# A two-helix minibinder against a DUF1877 protein

The site on this DUF1877 domain-containing protein from Actinomycetes posed a problem of mixed chemistry. Nonpolar and aromatic side chains lay among acids and arginines, much of it on loops, so a binder had to cover hydrophobic surface while accommodating the charges beside it.

Target: MGVFHDYFRAPDAATAIAWAVGPGGDWREPSDTGLDDHGADWFEAKGLDVHLVVGQLVAFAEGVPFQVRRGEGPRLVWPDQEAWPYGEERPGQESPWESGLLVETMPEQWVATLAAVTDDHVPMLAAQWMEIPEVTFTDFTDAKSAVEQFRALARRTQAHGHNVFVRTIV

Starting binder, 71 residues: MSRLERRRAMRKAFTSEFIKLYRKLYRKLREYDDEADDDGDEDVSIDYEEFRELFAELKEVVDRYKKELEQ

This is the structural model for those sequences.
Amino acid sequence: MGVFHDYFRAPDAATAIAWAVGPGGDWREPSDTGLDDHGADWFEAKGLDVHLVVGQLVAFAEGVPFQVRRGEGPRLVWPDQEAWPYGEERPGQESPWESGLLVETMPEQWVATLAAVTDDHVPMLAAQWMEIPEVTFTDFTDAKSAVEQFRALARRTQAHGHNVFVRTIV
Amino acid sequence: MSRLERRRAMRKAFTSEFIKLYRKLYRKLREYDDEADDDGDEDVSIDYEEFRELFAELKEVVDRYKKELEQ
């Protein structure tokens, strides 16, 4: 048991929610195979959260220090942040916040940065990325493969006019 | 069965604790957005160490849950 991150492209948030959670966000009948059932273009990236881990990859690719800036980071797509039903501490069991699922979207600028990574830059990025304390890759080949997966998804995302989403399964 | 009920309760507690930390993340991001609304050029960011500590807490929750489920 652990936390899983599924990165995928979809044309809009409503579609991403339907694929990752269920039609209309109906999480009461979740399916781990929903992305496959819809033929989604996706991959699993255990341990690679979008905020800190992917955010640092993007910062490395841009040649800047990593920072979490207003309006420049991933955004929550589902559950609805405004639908927190019980104070600040604990929603009820019927709440989508108790589903164990989150869907977030990657900023378009991050997608553009990842799509623009050149073949020559990939090995240096993998080396920089595997050294951050928040992640453990098996080896350099795995880190390099992950960089290539994110780049490839980003390029396909731009080619289709889609956005990148991440489903976190808890 | 008491074993099955214990696993379900532990999973619910883990999910709740994990989501609470994610809500804290998004509350913090909203606070930065609210503070920066008066000028378009202001560079507003969350403290990197605070952000890293939040995700370290998330990892600790995951690791603790894995260990408890193995017992």
């Amino acid at each position: 048991m652990g936390v899983f991150h599924d990165y995928f492209r979809a044309p809009d948030a409503a579609t991403a929610i339907a694929w990752a959670v269920g039609p209309g966000g109906d999480w009461r009948e979740p399916s781990d195979t929903g992305l496959d059932d819809h033929g989604a273009d996706w991959f699993e990236a255990k341990g690679l959260d979008v905020h800190l881990v992917v955010g640092q990859l993007v910062a490395f690719a841009e040649g800047v220090p990593f920072q979490v800036r207003r309006g420049e980071g991933p955004r929550l797509v589902w559950p609805d942040q405004e639908a927190w039903p019980y104070g600040e501490e604990r929603p009820g069991q019927e709440s989508p916040w108790e589903s164990g699922l989150l869907v977030e979207t990657m900023p378009e600028q991050w997608v553009a940065t990842l799509a623009a990574v050149t073949d020559d830059h990939v090995p240096m990025l993998a080396a920089q990325w595997m050294e951050i304390p928040e992640v453990t890759f098996t080896d350099f080949t795995d880190a390099k493969s992950a960089v290539e997966q994110f780049r490839a998804l980003a390029r396909r995302t731009q080619a289709h006019g889609h956005n990148v989403f991440v489903r976190t399964i808890v | 069965m008491s074993r099955l009920e214990r696993r379900r309760a532990m999973r619910k507690a883990f999910t709740s604790e994990f989501i609470k930390l994610y809500r804290k993340l998004y509350r913090k991001l909203r606070e930065y957005d609210d503070e920066a609304d008066d000028d378009g050029d202001e560079d507003v960011s969350i403290d990197y160490e605070e952000f890293r500590e939040l995700f370290a807490e998330l990892k600790e929750v995951v690791d603790r849950y894995k260990k408890e489920l193995e017992q």

All structures and effects were computational, with each outcome decided by a predicted interface rather than an assay. Each design was built on the incumbent, the best design up to that point. Residues belong to the binder unless marked as the target's.

## The first helix and the end of the second

Design 1 introduced T15→I, and the modeled complex suggested tighter binding than the start. On helix 1, T15 had only grazed target E98, G100 and V170, whereas isoleucine packed against E98 and G100. A larger nonpolar side chain probably reached this loop better. Although V62 lost its packing on target V3, this design became the incumbent.

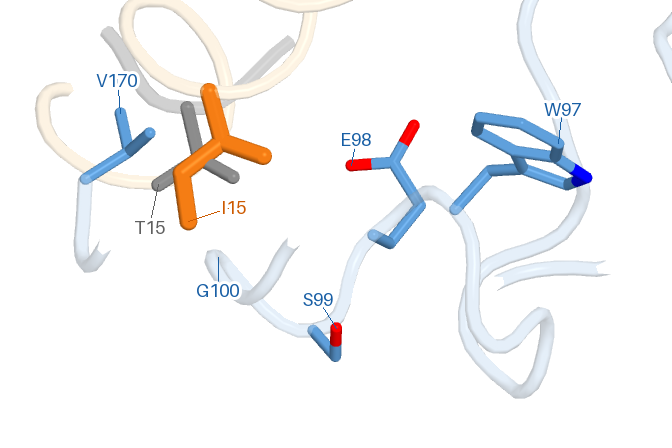
T15→I beside target E98, G100 and V170, with the old side chain gray, the new one orange and target residues blue. Throughout, dashed lines are the polar contacts of just the one model drawn; the description keeps to bonds found in a majority of the models.

When E17→D was introduced in design 2, predicted binding weakened. Neither acid held a steady target contact, so the contacts did not explain the loss. Aspartate's lower helix propensity may have mattered. E17 stayed.

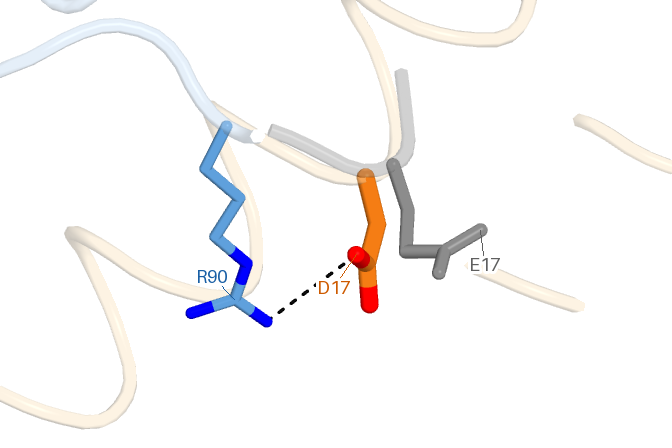
E17→D near target R90.

Design 3 paired E17→D with K66→L on helix 2: a much worse predicted binder, with no reliable bound pose. In the incumbent, E17 had no lasting partner and K66 only brushed target M1, which offered little explanation for so large a drop. The pair was discarded.

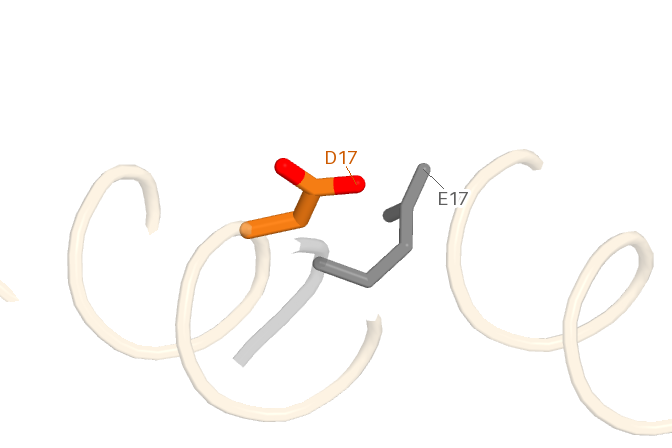
E17→D, with no target residue close enough to draw.

With I19→M, Y22→R and K66→L in place, design 4 was predicted to match the incumbent. On helix 1, M19 kept isoleucine's packing on target W97 and L102 but exchanged target W84 for P79. Y22 had packed on target L102 and E104; arginine retained L102 and formed salt bridges to target D49 and E104. L66 remained at the fringe of target M1. Opposing effects could have canceled, and none of the three was kept.

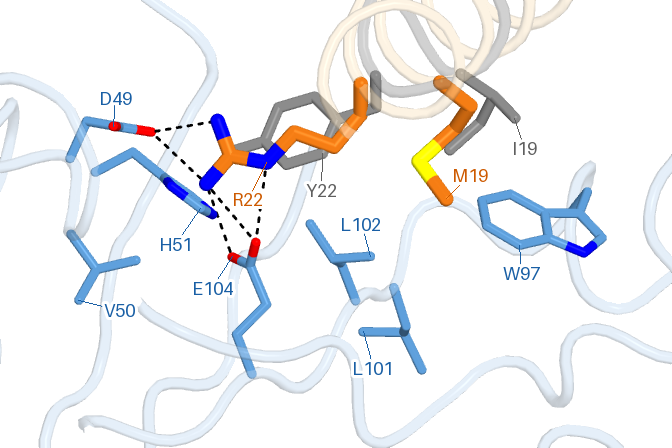
Y22→R and I19→M among target D49, W97, L102 and E104.

With V62→T and K66→L, design 5 likely ranked above the incumbent as a binder. Both helix 2 positions had made only glancing contact with the target's N-terminus. Now T62 packed on target V3, and L66 on target M1 and G2. Leucine plausibly suited the methionine better than a charged lysine, but it had not packed there in design 4, so it could not take sole credit. Both mutations were carried forward.

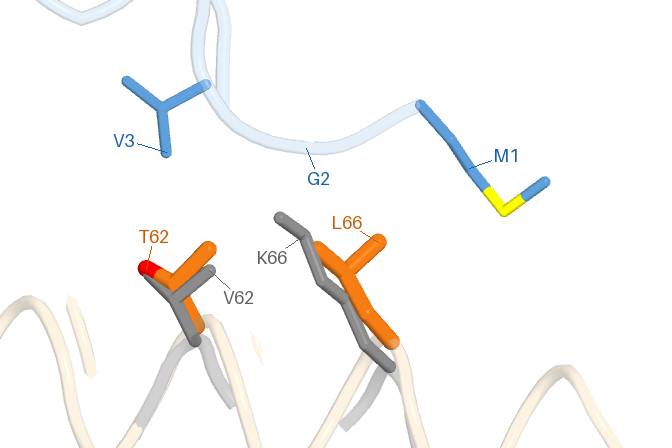
K66→L and V62→T beside target M1, G2 and V3.

## The middle of helix 1 and its surroundings

In the presence of K12→W, Y26→Q and Y48→F, design 6 showed sharply diminished predicted binding, and the model could not place it with confidence. K12 had been peripheral, and Y48 had packed on target F66. Y26, however, had hydrogen-bonded to target H51, E104 and the L76 backbone while its ring lay against target R75 and its neighbors. Glutamine's inability to do both jobs was the likeliest cause, though it was not isolated. The incumbent stood.

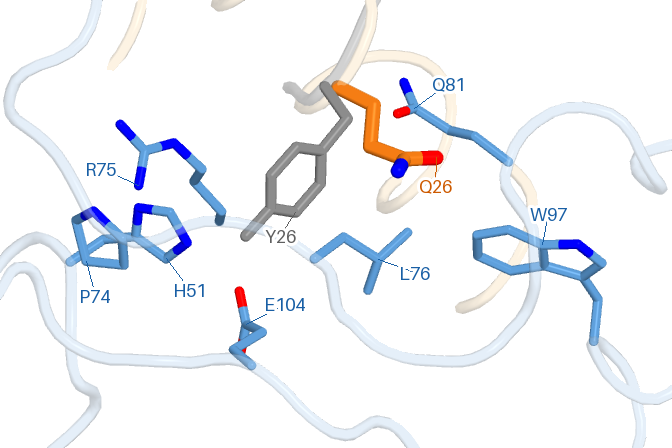
Y26→Q laid onto the incumbent's pose, among target H51, R75, L76 and E104.

Design 7 carried I19→M alone, and the modeled complex suggested tighter binding. Methionine kept target W97 and L102 and gave up target W84. Nearby, S16 gained a hydrogen bond to target E98 and R23 packed on target P85 and W97, though a few contacts elsewhere were lost. The flexible, unbranched side chain may have let the helix settle better. M19 joined the incumbent.

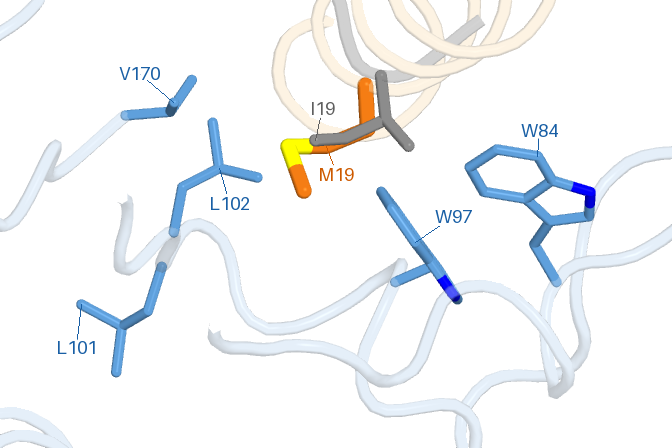
I19→M near target W84, W97 and L102.

When Y22→R was introduced alone in design 8, predicted binding weakened. Tyrosine had packed on target L102 and E104 and hydrogen-bonded to E104. Arginine again made salt bridges to target D49 and E104, but Y26 lost its bond to the target L76 backbone, and Y48 its bond to target E134. The ion pairs apparently did not repay the loss of the ring and the cost of desolvating charges. A similar penalty might have masked a benefit from M19 in design 4. Y22 stayed.

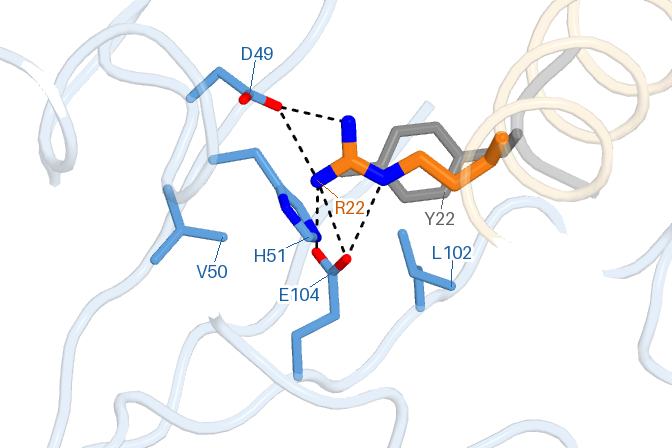
Y22→R beside target D49, L102 and E104.

Design 9 combined I15→K, Y22→E and D37→Y: a far worse predicted binder, lacking a dependable pose. Each mutation had a plausible cost. Lysine put a charge where I15 had packed on target E98, G100 and V170. Glutamate put an acid where Y22 had faced target E104. Tyrosine removed the salt bridge from D37, in the binder's loop, to target R70. The costs could not be separated, and all three were dropped.

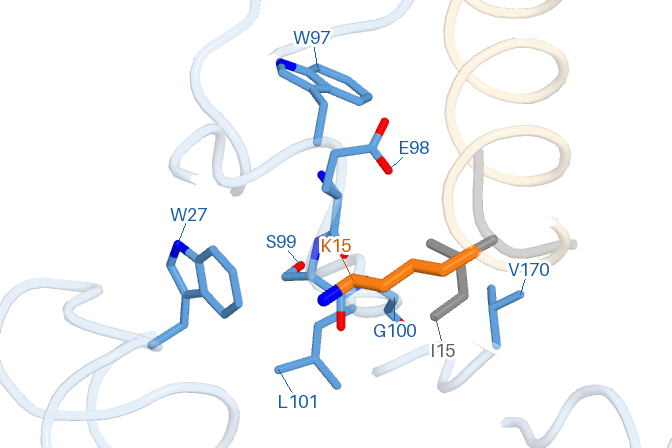
I15→K laid onto the incumbent's pose, near target E98, G100 and V170.

## Around target H51, L52 and F66

With R52→F in place, design 10 was predicted to match the incumbent. On helix 2, arginine had scarcely reached target L52 and E134, whereas phenylalanine packed on both and on target F66. Meanwhile Y48 lost its packing on target L52, Q56 and E134, suggesting that the two rings competed for one patch. The mutation was not kept.

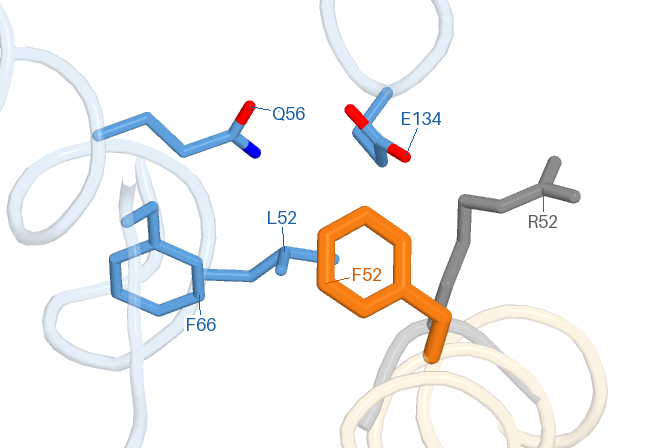
R52→F among target L52, Q56, F66 and E134.

With F51→L, design 11 likely ranked alongside the incumbent as a binder. Phenylalanine had packed on target H51, F66 and V68; leucine kept F66 and picked up target L52, while I46 gained packing on target V68. This helix 2 position seemed not to need a ring, but without a gain F51 remained.

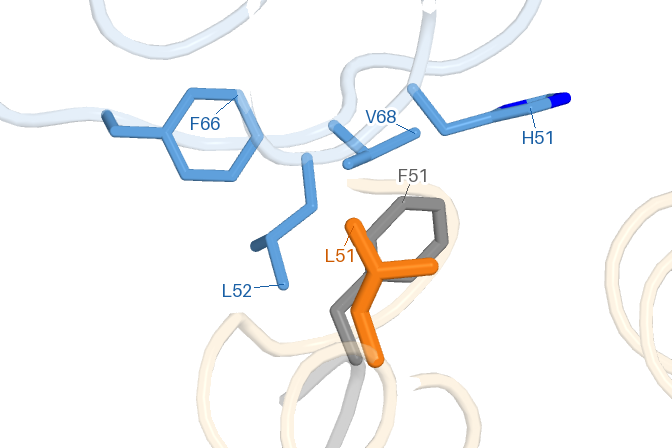
F51→L among target H51, L52, F66 and V68.

In the presence of L29→F, V44→E and F51→L, predicted binding for design 12 appeared unaffected. L29, on helix 1, had hardly reached target H51, but phenylalanine packed on it and on target V68. In the loop, V44 had skimmed target R69 and R70, and E44 bonded to R70 backbone to backbone, which required no acidic side chain. L51 behaved as before. The new contacts brought no net benefit, and the incumbent was unchanged.

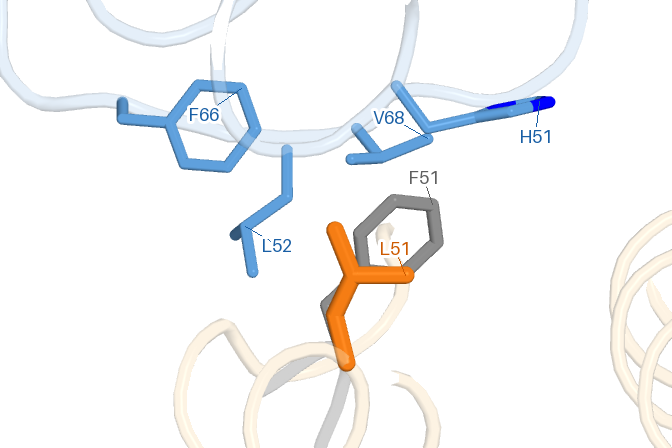
F51→L beside target H51, L52, F66 and V68.

Design 13 introduced L25→Y on helix 1, and the modeled complex suggested looser binding. Tyrosine preserved leucine's packing on target H51 and added a hydrogen bond to it. However, R23 lost target P85, and Y48 lost target L52 and Q56. The bulkier ring may have shifted the helices at a cost exceeding that bond. L25 stayed.

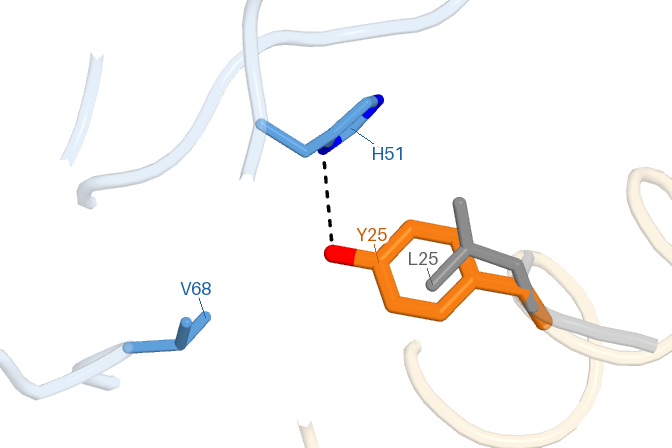
L25→Y near target H51 and V68.

When Y48→N, F51→V and R52→F were introduced together in design 14, predicted binding improved. Y48 had covered target L52, Q56, F66 and E134 and hydrogen-bonded to E134. F52 took over that packing, while N48 hydrogen-bonded to target Q67 and the backbone of target F66 and V68. V51 kept target V68 and exchanged target H51 and F66 for L52. The D37 salt bridge to target R70 was lost.

Because R52→F alone had been neutral, the smaller neighbors probably made room for its ring, although asparagine's new bonds could also have supplied the gain. All three were carried forward.

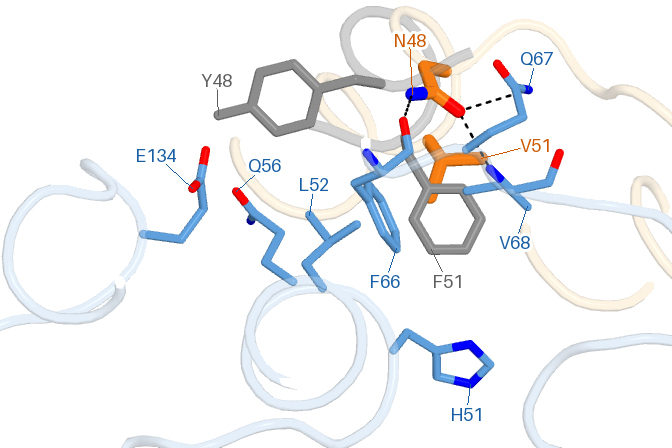
Y48→N and F51→V near target L52, F66, Q67 and V68.

Design 15 combined Y22→R with F55→H: a much worse predicted binder. R22 again replaced tyrosine's ring and hydrogen bond with salt bridges to target D49 and E104, and Y26 again lost its bond to the target L76 backbone. On helix 2, F55 had packed on target D49, H51 and L52; the smaller, more polar histidine lost H51. N48 also lost its bond to target Q67. The drop exceeded that of design 8, suggesting an added cost from H55, though the incumbents differed. Neither mutation was kept.

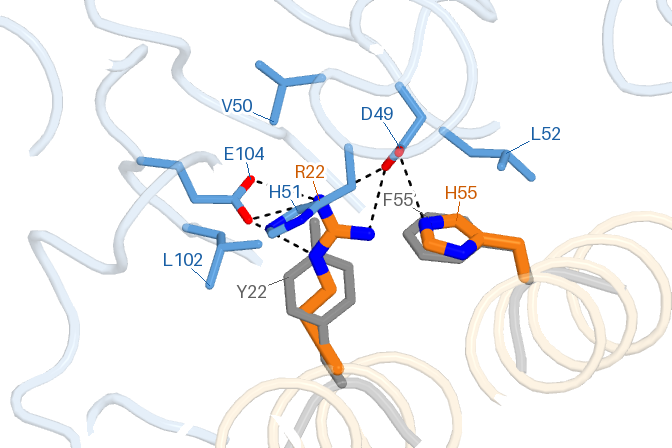
Y22→R and F55→H among target D49, H51, L52 and E104.

## The whole interface

Design 14 was the overall best, carrying T15→I, I19→M, Y48→N, F51→V, R52→F, V62→T and K66→L. Its interface was modeled with confidence, and it was predicted to bind far better than the start.

Final binder: MSRLERRRAMRKAFISEFMKLYRKLYRKLREYDDEADDDGDEDVSIDNEEVFELFAELKEVTDRYLKELEQ

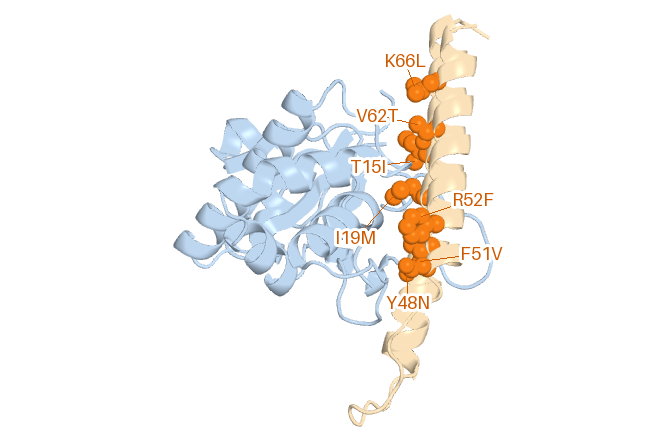
The final complex, with the target pale blue, the binder pale orange and side chains that differ from the start as orange spheres.

On helix 1, the predictions favored nonpolar packing: isoleucine at 15 against target E98, G100 and V170, and flexible methionine at 19 against target W97 and L102. The untested F14 and F18 also covered target V170. Tyrosines at 22 and 26 supplied both rings and hydrogen bonds around target E104, with a compact leucine at 25 against target H51.

On helix 2, they favored, as a set, a small polar residue at 48 bonding to the target's F66–V68 backbone, a small hydrophobe at 51 and an aromatic at 52. F55 covered target D49, H51 and L52. Leucine at 66 lay against the target's N-terminus and had helped in combination with T62, which held no steady contact in the final model.

The predictions argued against aspartate at 17, a charge at 22, tyrosine at 25 and combinations that removed Y26 or F55. An added salt bridge or hydrogen bond did not ensure a predicted gain, particularly when neighboring residues lost their own contacts.